The target was a polyketide cyclase from Haloferacales.

Target sequence: MRQVTVSRFVPRSKPTVLRRLAPEAMVRYEGSFDVRGVREEDPETVVVVGARGVEFALRFESIEDGLRYEQDGEAGPFEAMETVVSVEPADGGASVTARSSVALGLPLPAVTDRLAAWKRRGELERALDALAADA

Starting binder: MRGPSTRAEVRRQIRRDIRMLREIKEAYSAAARRLARSPDLSPRERRKQIQAIAYTVIVAEDHIADLRRLARRM

In silico complex, binder last:
Amino acid sequence: MRQVTVSRFVPRSKPTVLRRLAPEAMVRYEGSFDVRGVREEDPETVVVVGARGVEFALRFESIEDGLRYEQDGEAGPFEAMETVVSVEPADGGASVTARSSVALGLPLPAVTDRLAAWKRRGELERALDALAADA
Amino acid sequence: MRGPSTRAEVRRQIRRDIRMLREIKEAYSAAARRLARSPDLSPRERRKQIQAIAYTVIVAEDHIADLRRLARRM
């Protein structure tokens, strides 16, 4: 299991950032997988994603100050993956923090989980940069 | 002991990292092909392992691409 944390200042109000934290938008901002389907399972949203021989579902849930999502079920590349995006007010905008935990459950987890964490960091950096740039 | 990395030393480290990532990619690609043909696992467990391996290959490819971009900026 590896954890990554990414933070960005976003020059938008907390309510505006929270509106932009939509499930499909997060997948597009991360930039690794295509959205292949969306199912509403109130209070959650399930997004099926895929690219390059990988397909899996992400389960999204709005939380008090952000968004939480994880791999939906066992049919996917992760043994465990959970991400929490939190939004706090800050002078002139909001501070957005994404924390992600990842494990692949493969042999040599010190290597494979570190590689997965590296990719998650890049995906979250792109997502938070996209939130900031939509000015 | 050598001092801080020079541009040439950093590029050599990048090449070593790329070689290691290629070896990882090749090993896991071969493992996925073997699993696809193997009856040793339940269909569900096979799919799960093949997907985890495919994801690892994607990550290795993306990491190599990033290292190549870094090397070009130097």
């Amino acid at each position: 299991m590896r954890q990554v944390t990414v933070s960005r200042f976003v020059p938008r109000s907390k309510p505006t950032v929270l509106r932009r934290l939509a499930p499909e938008a997060m997948v597009r901002y991360e930039g690794s997988f295509d959205v292949r389907g969306v199912r509403e399972e109130d209070p959650e949203t399930v997004v099926v994603v895929g690219a390059r021989g990988v397909e899996f579902a992400l389960r999204f849930e709005s939380i008090e100050d952000g968004l939480r999502y994880e791999q939906d079920g066992e049919a996917g590349p992760f043994e465990a993956m959970e991400t929490v995006v939190s939004v706090e007010p800050a002078d002139g905008g909001a501070s957005v923090t994404a924390r992600s935990s990842v494990a692949l459950g493969l042999p040599l987890p010190a290597v494979t989980d570190r590689l997965a964490a590296w990719k998650r960091r890049g995906e979250l950096e792109r997502a938070l940069d996209a939130l900031a740039a939509d000015a | 002991m050598r001092g801080p990395s020079t541009r040439a030393e950093v590029r050599r480290q990048i090449r070593r990292d790329i070689r290691m990532l290629r070896e990882i990619k090749e090993a896991y690609s071969a493992a996925a092909r073997r699993l696809a043909r193997s009856p040793d696992l339940s269909p569900r467990e096979r799919r799960k392992q093949i997907q985890a391996i495919a994801y690892t290959v994607i990550v290795a490819e993306d990491h190599i691409a990033d290292l190549r971009r870094l090397a070009r900026r130097m």

Every structure and binding outcome here was predicted from a modeled interface, not measured.

The first trial changed the binder's K to Y at position 48, Q to N at 51 and H to M at 63. On the target, K48 had hydrogen-bonded to the E74 and F78 backbones, Q51 had bonded to the E55 backbone and touched P77, and H63 had rested on W118. The calculation disfavored the set. Y48 bonded to the target's L104 backbone instead and M63 added L115, but N51 only grazed the surface, perhaps too short to replace glutamine.

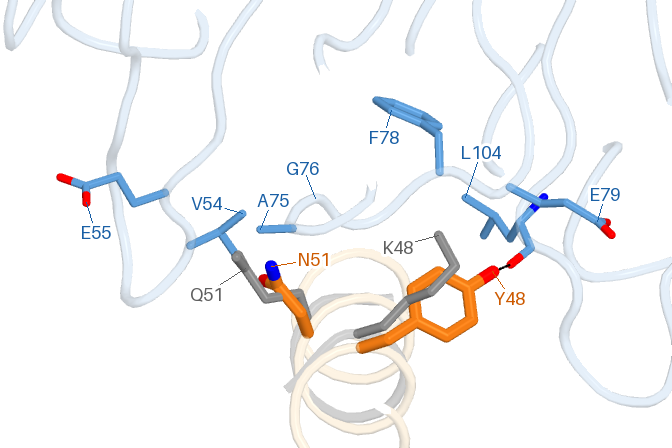
Mutations at binder positions 48 and 51 (old side chains gray, new orange) near target E55, F78 and L104 (blue). In every panel, a dashed line is a polar contact in that particular model; the text follows the consensus of the predictions, so the two can differ.

Trial 2 made A to I at position 52, which lay against target P77 and L106, and D to A at 66, which touched target W118. This pair was disfavored. Both replacements kept those partners, but binder Y28, Q51 and Y55 each lost a contact, suggesting that the branched isoleucine nudged the binder out of place.

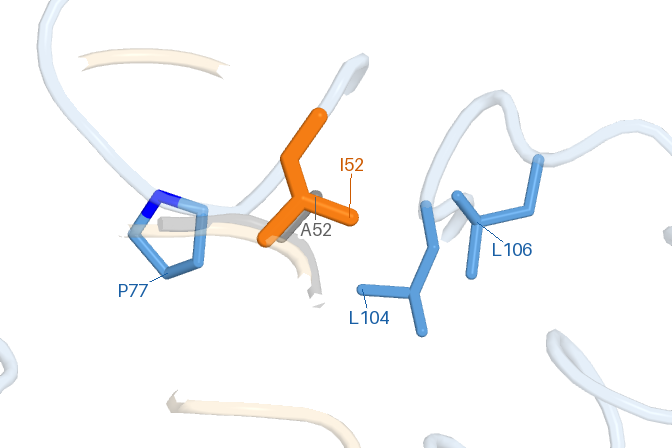
A to I at position 52, beside target P77 and L106.

In trial 3, K to S at position 48 replaced the lysine bonded to target E74 and F78, while A to K at 54 replaced an alanine that skimmed target G53 and V54. The calculation was indifferent, so the starting design stayed. Serine kept the E74 bond and the new lysine remained peripheral, so the bond to F78 seemed dispensable.

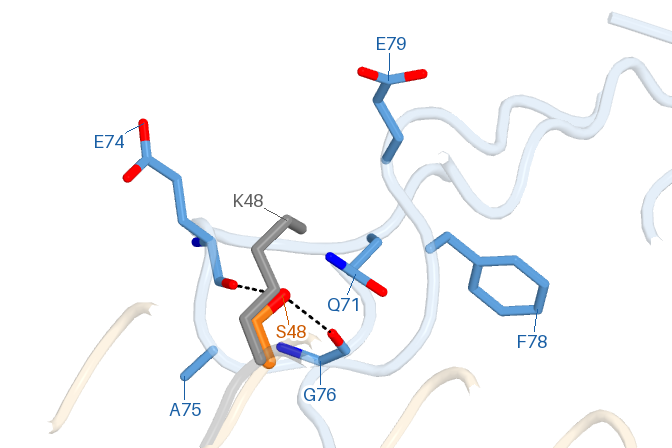
K to S at position 48, with target E74 and F78.

Trial 4 combined V to L at position 59 with D to E at both 62 and 66. All three old residues touched target W118; the valine also met L115 and K119, and binder D62 formed salt bridges with target R52 and K119. The longer side chains were disfavored. E62 kept only the K119 bridge, and L59 traded target W118 for A116. The shorter originals probably fitted the spacing better.

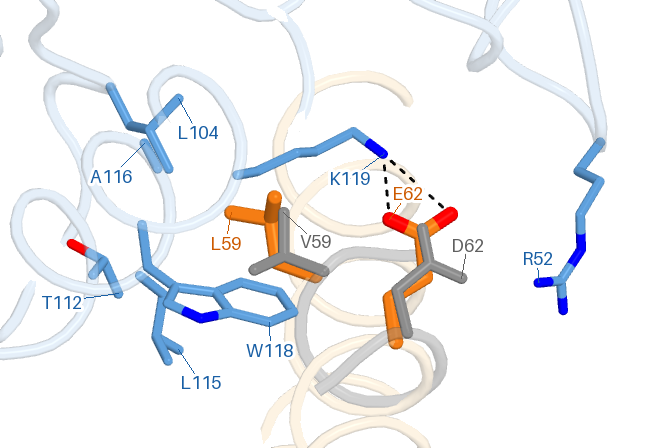
V to L at position 59 and D to E at 62, among target R52, W118 and K119.

Next came R to N at position 44, which had a salt bridge to target E74, and A to W at 52, against target P77 and L106. The calculation strongly disfavored them. The bridge vanished, and although tryptophan bonded to the target's G76 and P77 backbones, binder Q51 and Y55 lost the same packing as with isoleucine. Crowding at 52 was a plausible common cause.

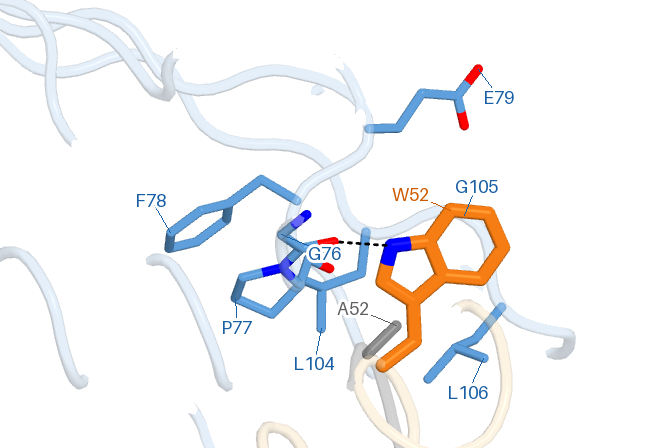
A to W at position 52, near target G76, P77 and L106.

Trial 6 brought back A to K at position 54, at the edge of target G53 and V54, with H to Y at 63 and D to H at 66, both on target W118. This combination was favored and became the best design so far. Y63 spanned target L115 and W118, H66 lay against W118, and K54 still made little contact. Aromatic rings may have covered the tryptophan better, though no mutation was tested alone.

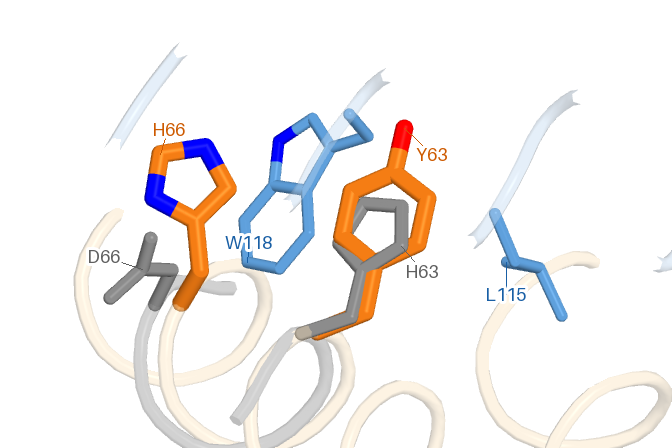
H to Y at position 63 and D to H at 66, with target L115 and W118.

On that background, trial 7 made R to L at position 44, by then without a stable partner, and T to V at 56, which brushed target L104, L106, T112 and L115. The calculation favored the pair, and both were carried forward. L44 settled against target E74 and A75, and V56 against L106 and T112. Exchanging threonine's hydroxyl for a methyl likely suited those largely nonpolar surroundings without adding bulk.

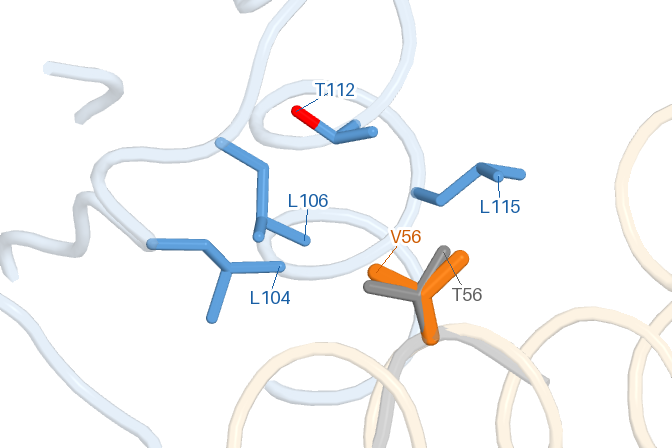
T to V at position 56, near target L106 and T112.

Trial 8 tested S to R at position 5, away from the interface, and K to S at 48, now only loosely near target E74, G76 and E79. The prediction was essentially unchanged, and neither was kept. R5 found no partner, while S48 bonded to the target's E74 and G76 backbones, apparently to little net benefit.

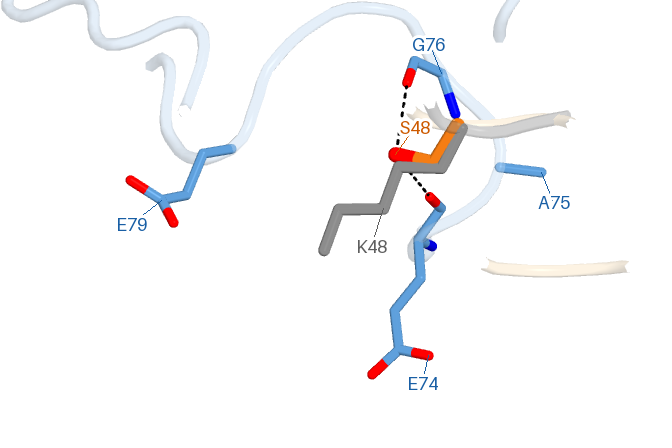
K to S at position 48, beside target E74 and G76.

Trial 9 introduced Q to P at position 51 and K to Q at 54. The old glutamine had touched target V54 and P77 and bonded to the E55 and A75 backbones; the lysine had leaned on G53. Favored by the calculation, this became the best design so far. P51 fitted against target G76 and P77, Q54 touched target V54 and bonded to the R52 backbone, and binder R47 gained a main-chain hydrogen bond with target G76. The compact proline may have let that loop approach more closely.

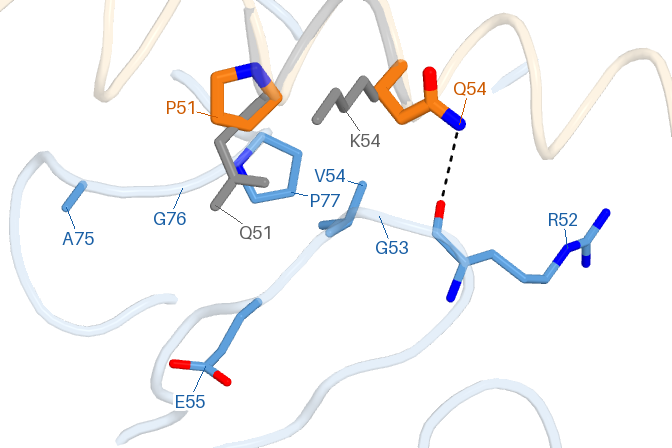
Q to P at position 51 and K to Q at 54, with target R52, V54, G76 and P77.

In trial 10, P to Q at position 51 removed the ring from target G76 and P77, alongside S to G at 29 and D to S at 40, neither in contact. The result was disfavored. Glutamine recovered its earlier bonds, but binder R47 lost its link to target G76. That supported a role for proline, although glycine could also have destabilized the binder's first helix.

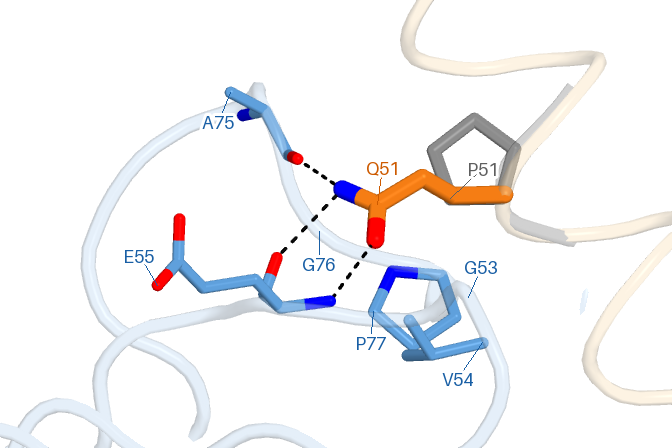
P to Q at position 51, near target E55, A75, G76 and P77.

Trial 11 paired V to W at position 59, nestled among target L115, W118 and K119, with H to Y at 66, on W118. The calculation disfavored this heavily. Y66 kept its partner, but W59 lost target K119, and binder Y28, I53 and Y55 each gave up some packing. The indole was probably too large for the valine's space.

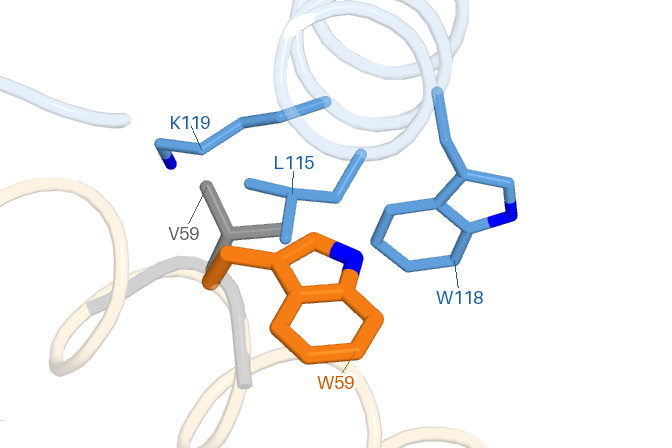
V to W at position 59, with target L115, W118 and K119.

The mutations in trial 12 were P to K at position 51, against target G76 and P77, and Y to W at 55, surrounded by target F33, P77, F78, L104, A116 and K119. They were strongly disfavored. K51 bonded to the target's E55 and A75 backbones, but W55 lost target F33, and binder R47 and Q54 lost their hydrogen bonds. Both the pocket fit and the approach to the loop may have suffered.

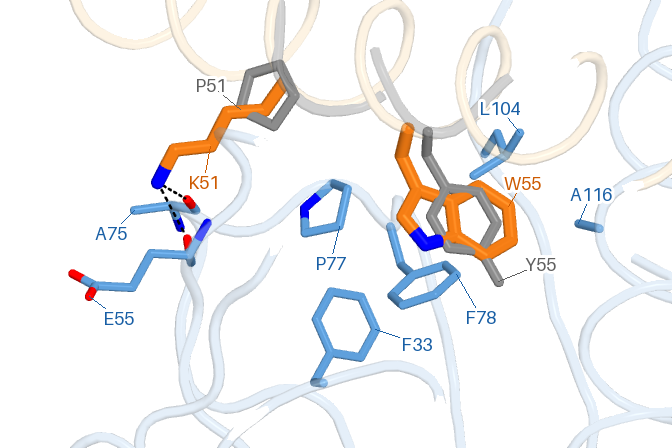
P to K at position 51 and Y to W at 55, among target F33, E55, P77 and F78.

Trial 13 made I to W at position 58, which lay on target R52 and V54, and V to L at 59, on target L115, W118 and K119. The calculation disfavored the pair. Tryptophan spread across target S32, F33, A51, R52 and K119 but left V54, and leucine again exchanged W118 for A116. Broader contact seemingly failed to offset the altered fit.

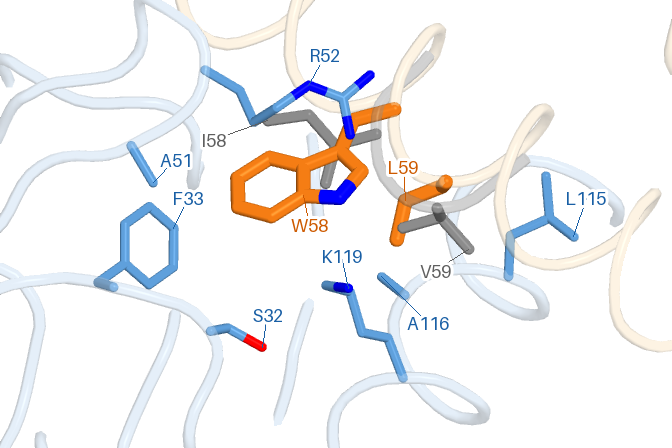
I to W at position 58 and V to L at 59, near target F33, R52 and A116.

Trial 14 changed I to E at position 24, which touched target L115, and V to I at 56, which touched target T112. This was disfavored by a wide margin. I56 added target L104 and L115, but E24 made no lasting contact and binder Y28 left target T112. Placing a charge where isoleucine had covered a leucine was the likelier problem.

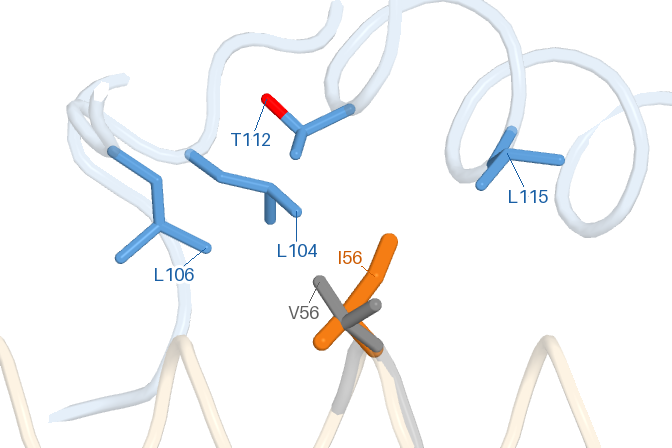
V to I at position 56, beside target L104, T112 and L115.

In trial 15, P to A at position 51 and Y to L at 63 replaced rings that met target G76 and P77, and L115 and W118, respectively. The calculation disfavored the exchange. Alanine retained only P77 and leucine only W118, while binder R47 lost its main-chain bond. Smallness alone apparently did not reproduce proline's contacts.

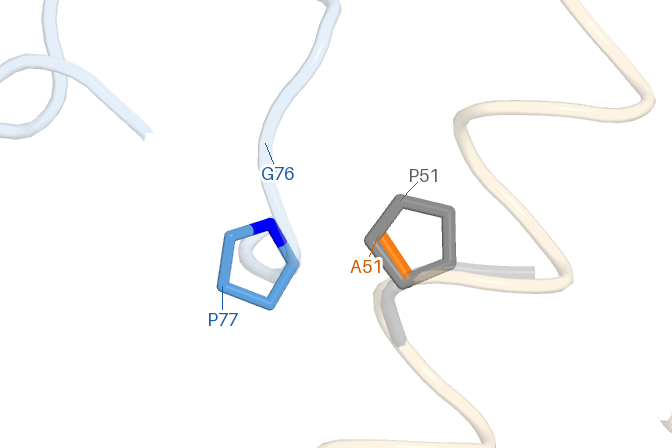
P to A at position 51, with target G76 and P77.

Trial 16 took I to N at position 24, on target L115, and I to V at 58, on target R52 and V54. The variant was strongly disfavored. N24 disengaged, and V58 held target R52, adding a backbone hydrogen bond, but lost V54. Binder Y28 and Y63 also shed packing, suggesting that a polar residue at 24 unsettled the nearby hydrophobic cluster.

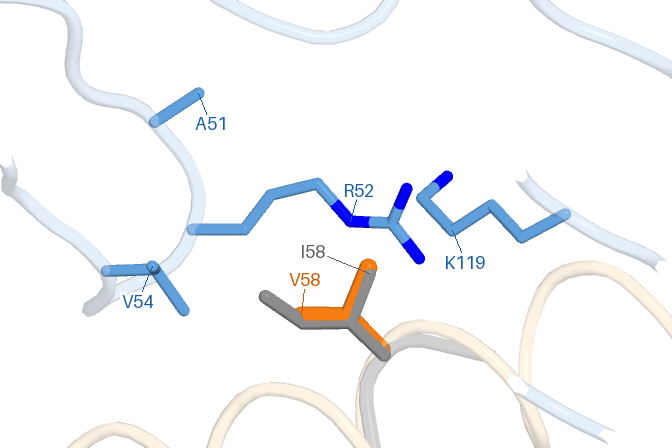
I to V at position 58, near target R52 and V54.

Trial 17 made V to E at position 59, among target L115, W118 and K119, and D to K at 62, which bridged target R52 and K119. The calculation sharply disfavored it. The binder could not be placed reliably, so no contacts could explain the result. Burying a carboxylate and facing lysine toward positive charges would both be expected to weaken binding.

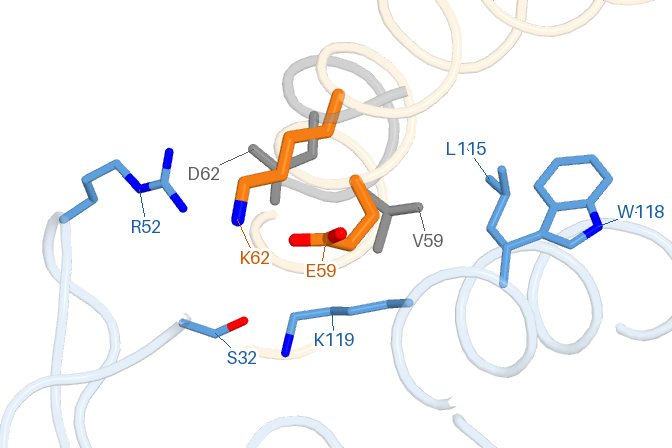
V to E at position 59 and D to K at 62, with target R52, L115 and K119.

Trial 18 combined Y to L at position 55, in the pocket between the target's P77 loop and K119 helix, with E to P at 61, salt-bridged to target R52. These mutations were disfavored. Leucine no longer reached target F33, L104 or A116, and proline lost the bridge. New contacts with target V111 and R114 apparently could not compensate for an underfilled pocket and a possibly distorted binder helix.

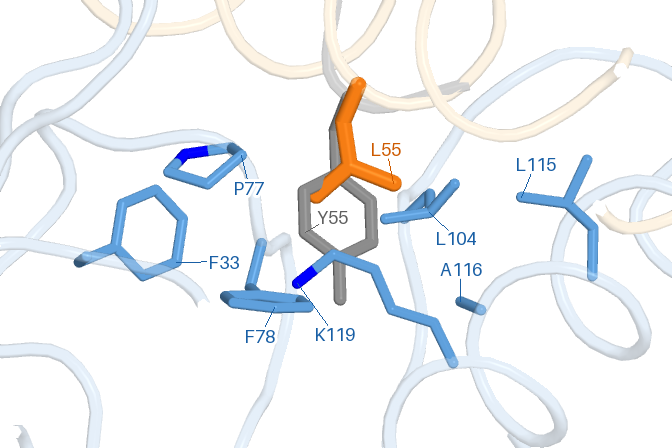
Y to L at position 55, among target F33, P77, F78 and L104.

Trial 19 made R to V at position 12, off the interface, K to S at 48, against target E74, and I to V at 58, on target R52 and V54. The calculation had no clear preference, and none was kept. V12 touched nothing, S48 only skimmed the target, and V58 behaved as in trial 16. This tolerance of valine pointed to the asparagine at 24 as that trial's main liability.

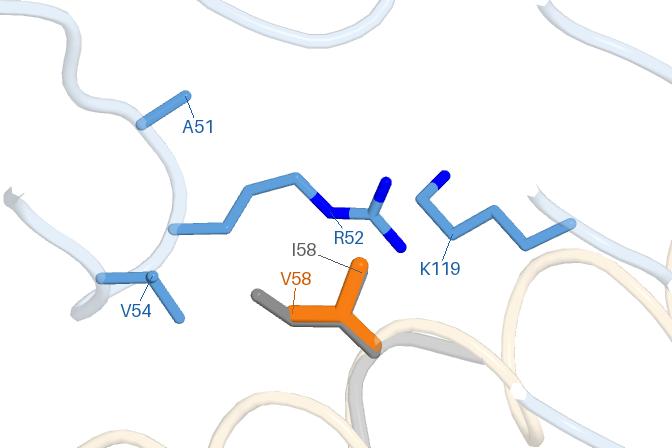
I to V at position 58, beside target A51, R52 and V54.

The best design overall came from trial 9, and the calculation strongly favored it over the start, with a confidently predicted interface. It carried R to L at position 44, Q to P at 51, A to Q at 54, T to V at 56, H to Y at 63 and D to H at 66.

Final binder: MRGPSTRAEVRRQIRRDIRMLREIKEAYSAAARRLARSPDLSPLERRKQIPAIQYVVIVAEDYIAHLRRLARRM

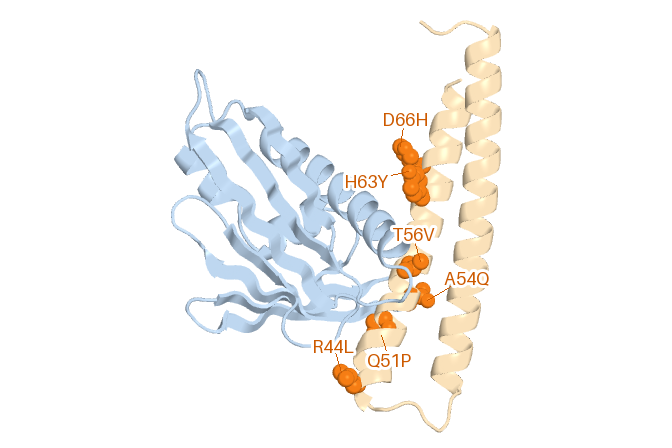
The final complex, with the target pale blue, the binder pale orange and the mutated side chains as orange spheres.

Against this target, the predictions favored a binder helix with closely sized side chains: tyrosine at 55 in the pocket lined by target F33, P77 and F78, alanine at 52, valine at 56 and 59, and isoleucine or valine at 58. They favored covering target L115 and W118 with isoleucine at 24, from the other helix, and aromatic rings at 63 and 66, and meeting target R52 with binder E61 and D62, the aspartate also reaching target K119. Proline at 51 and glutamine at 54 were favored together against the target's loops, while position 48 accepted lysine or serine. The disfavored combinations suggested avoiding extra bulk at 52, 55 and 59, a smaller residue at 55, polar residues at 24, charge at 59, and loss of the salt bridges to target R52.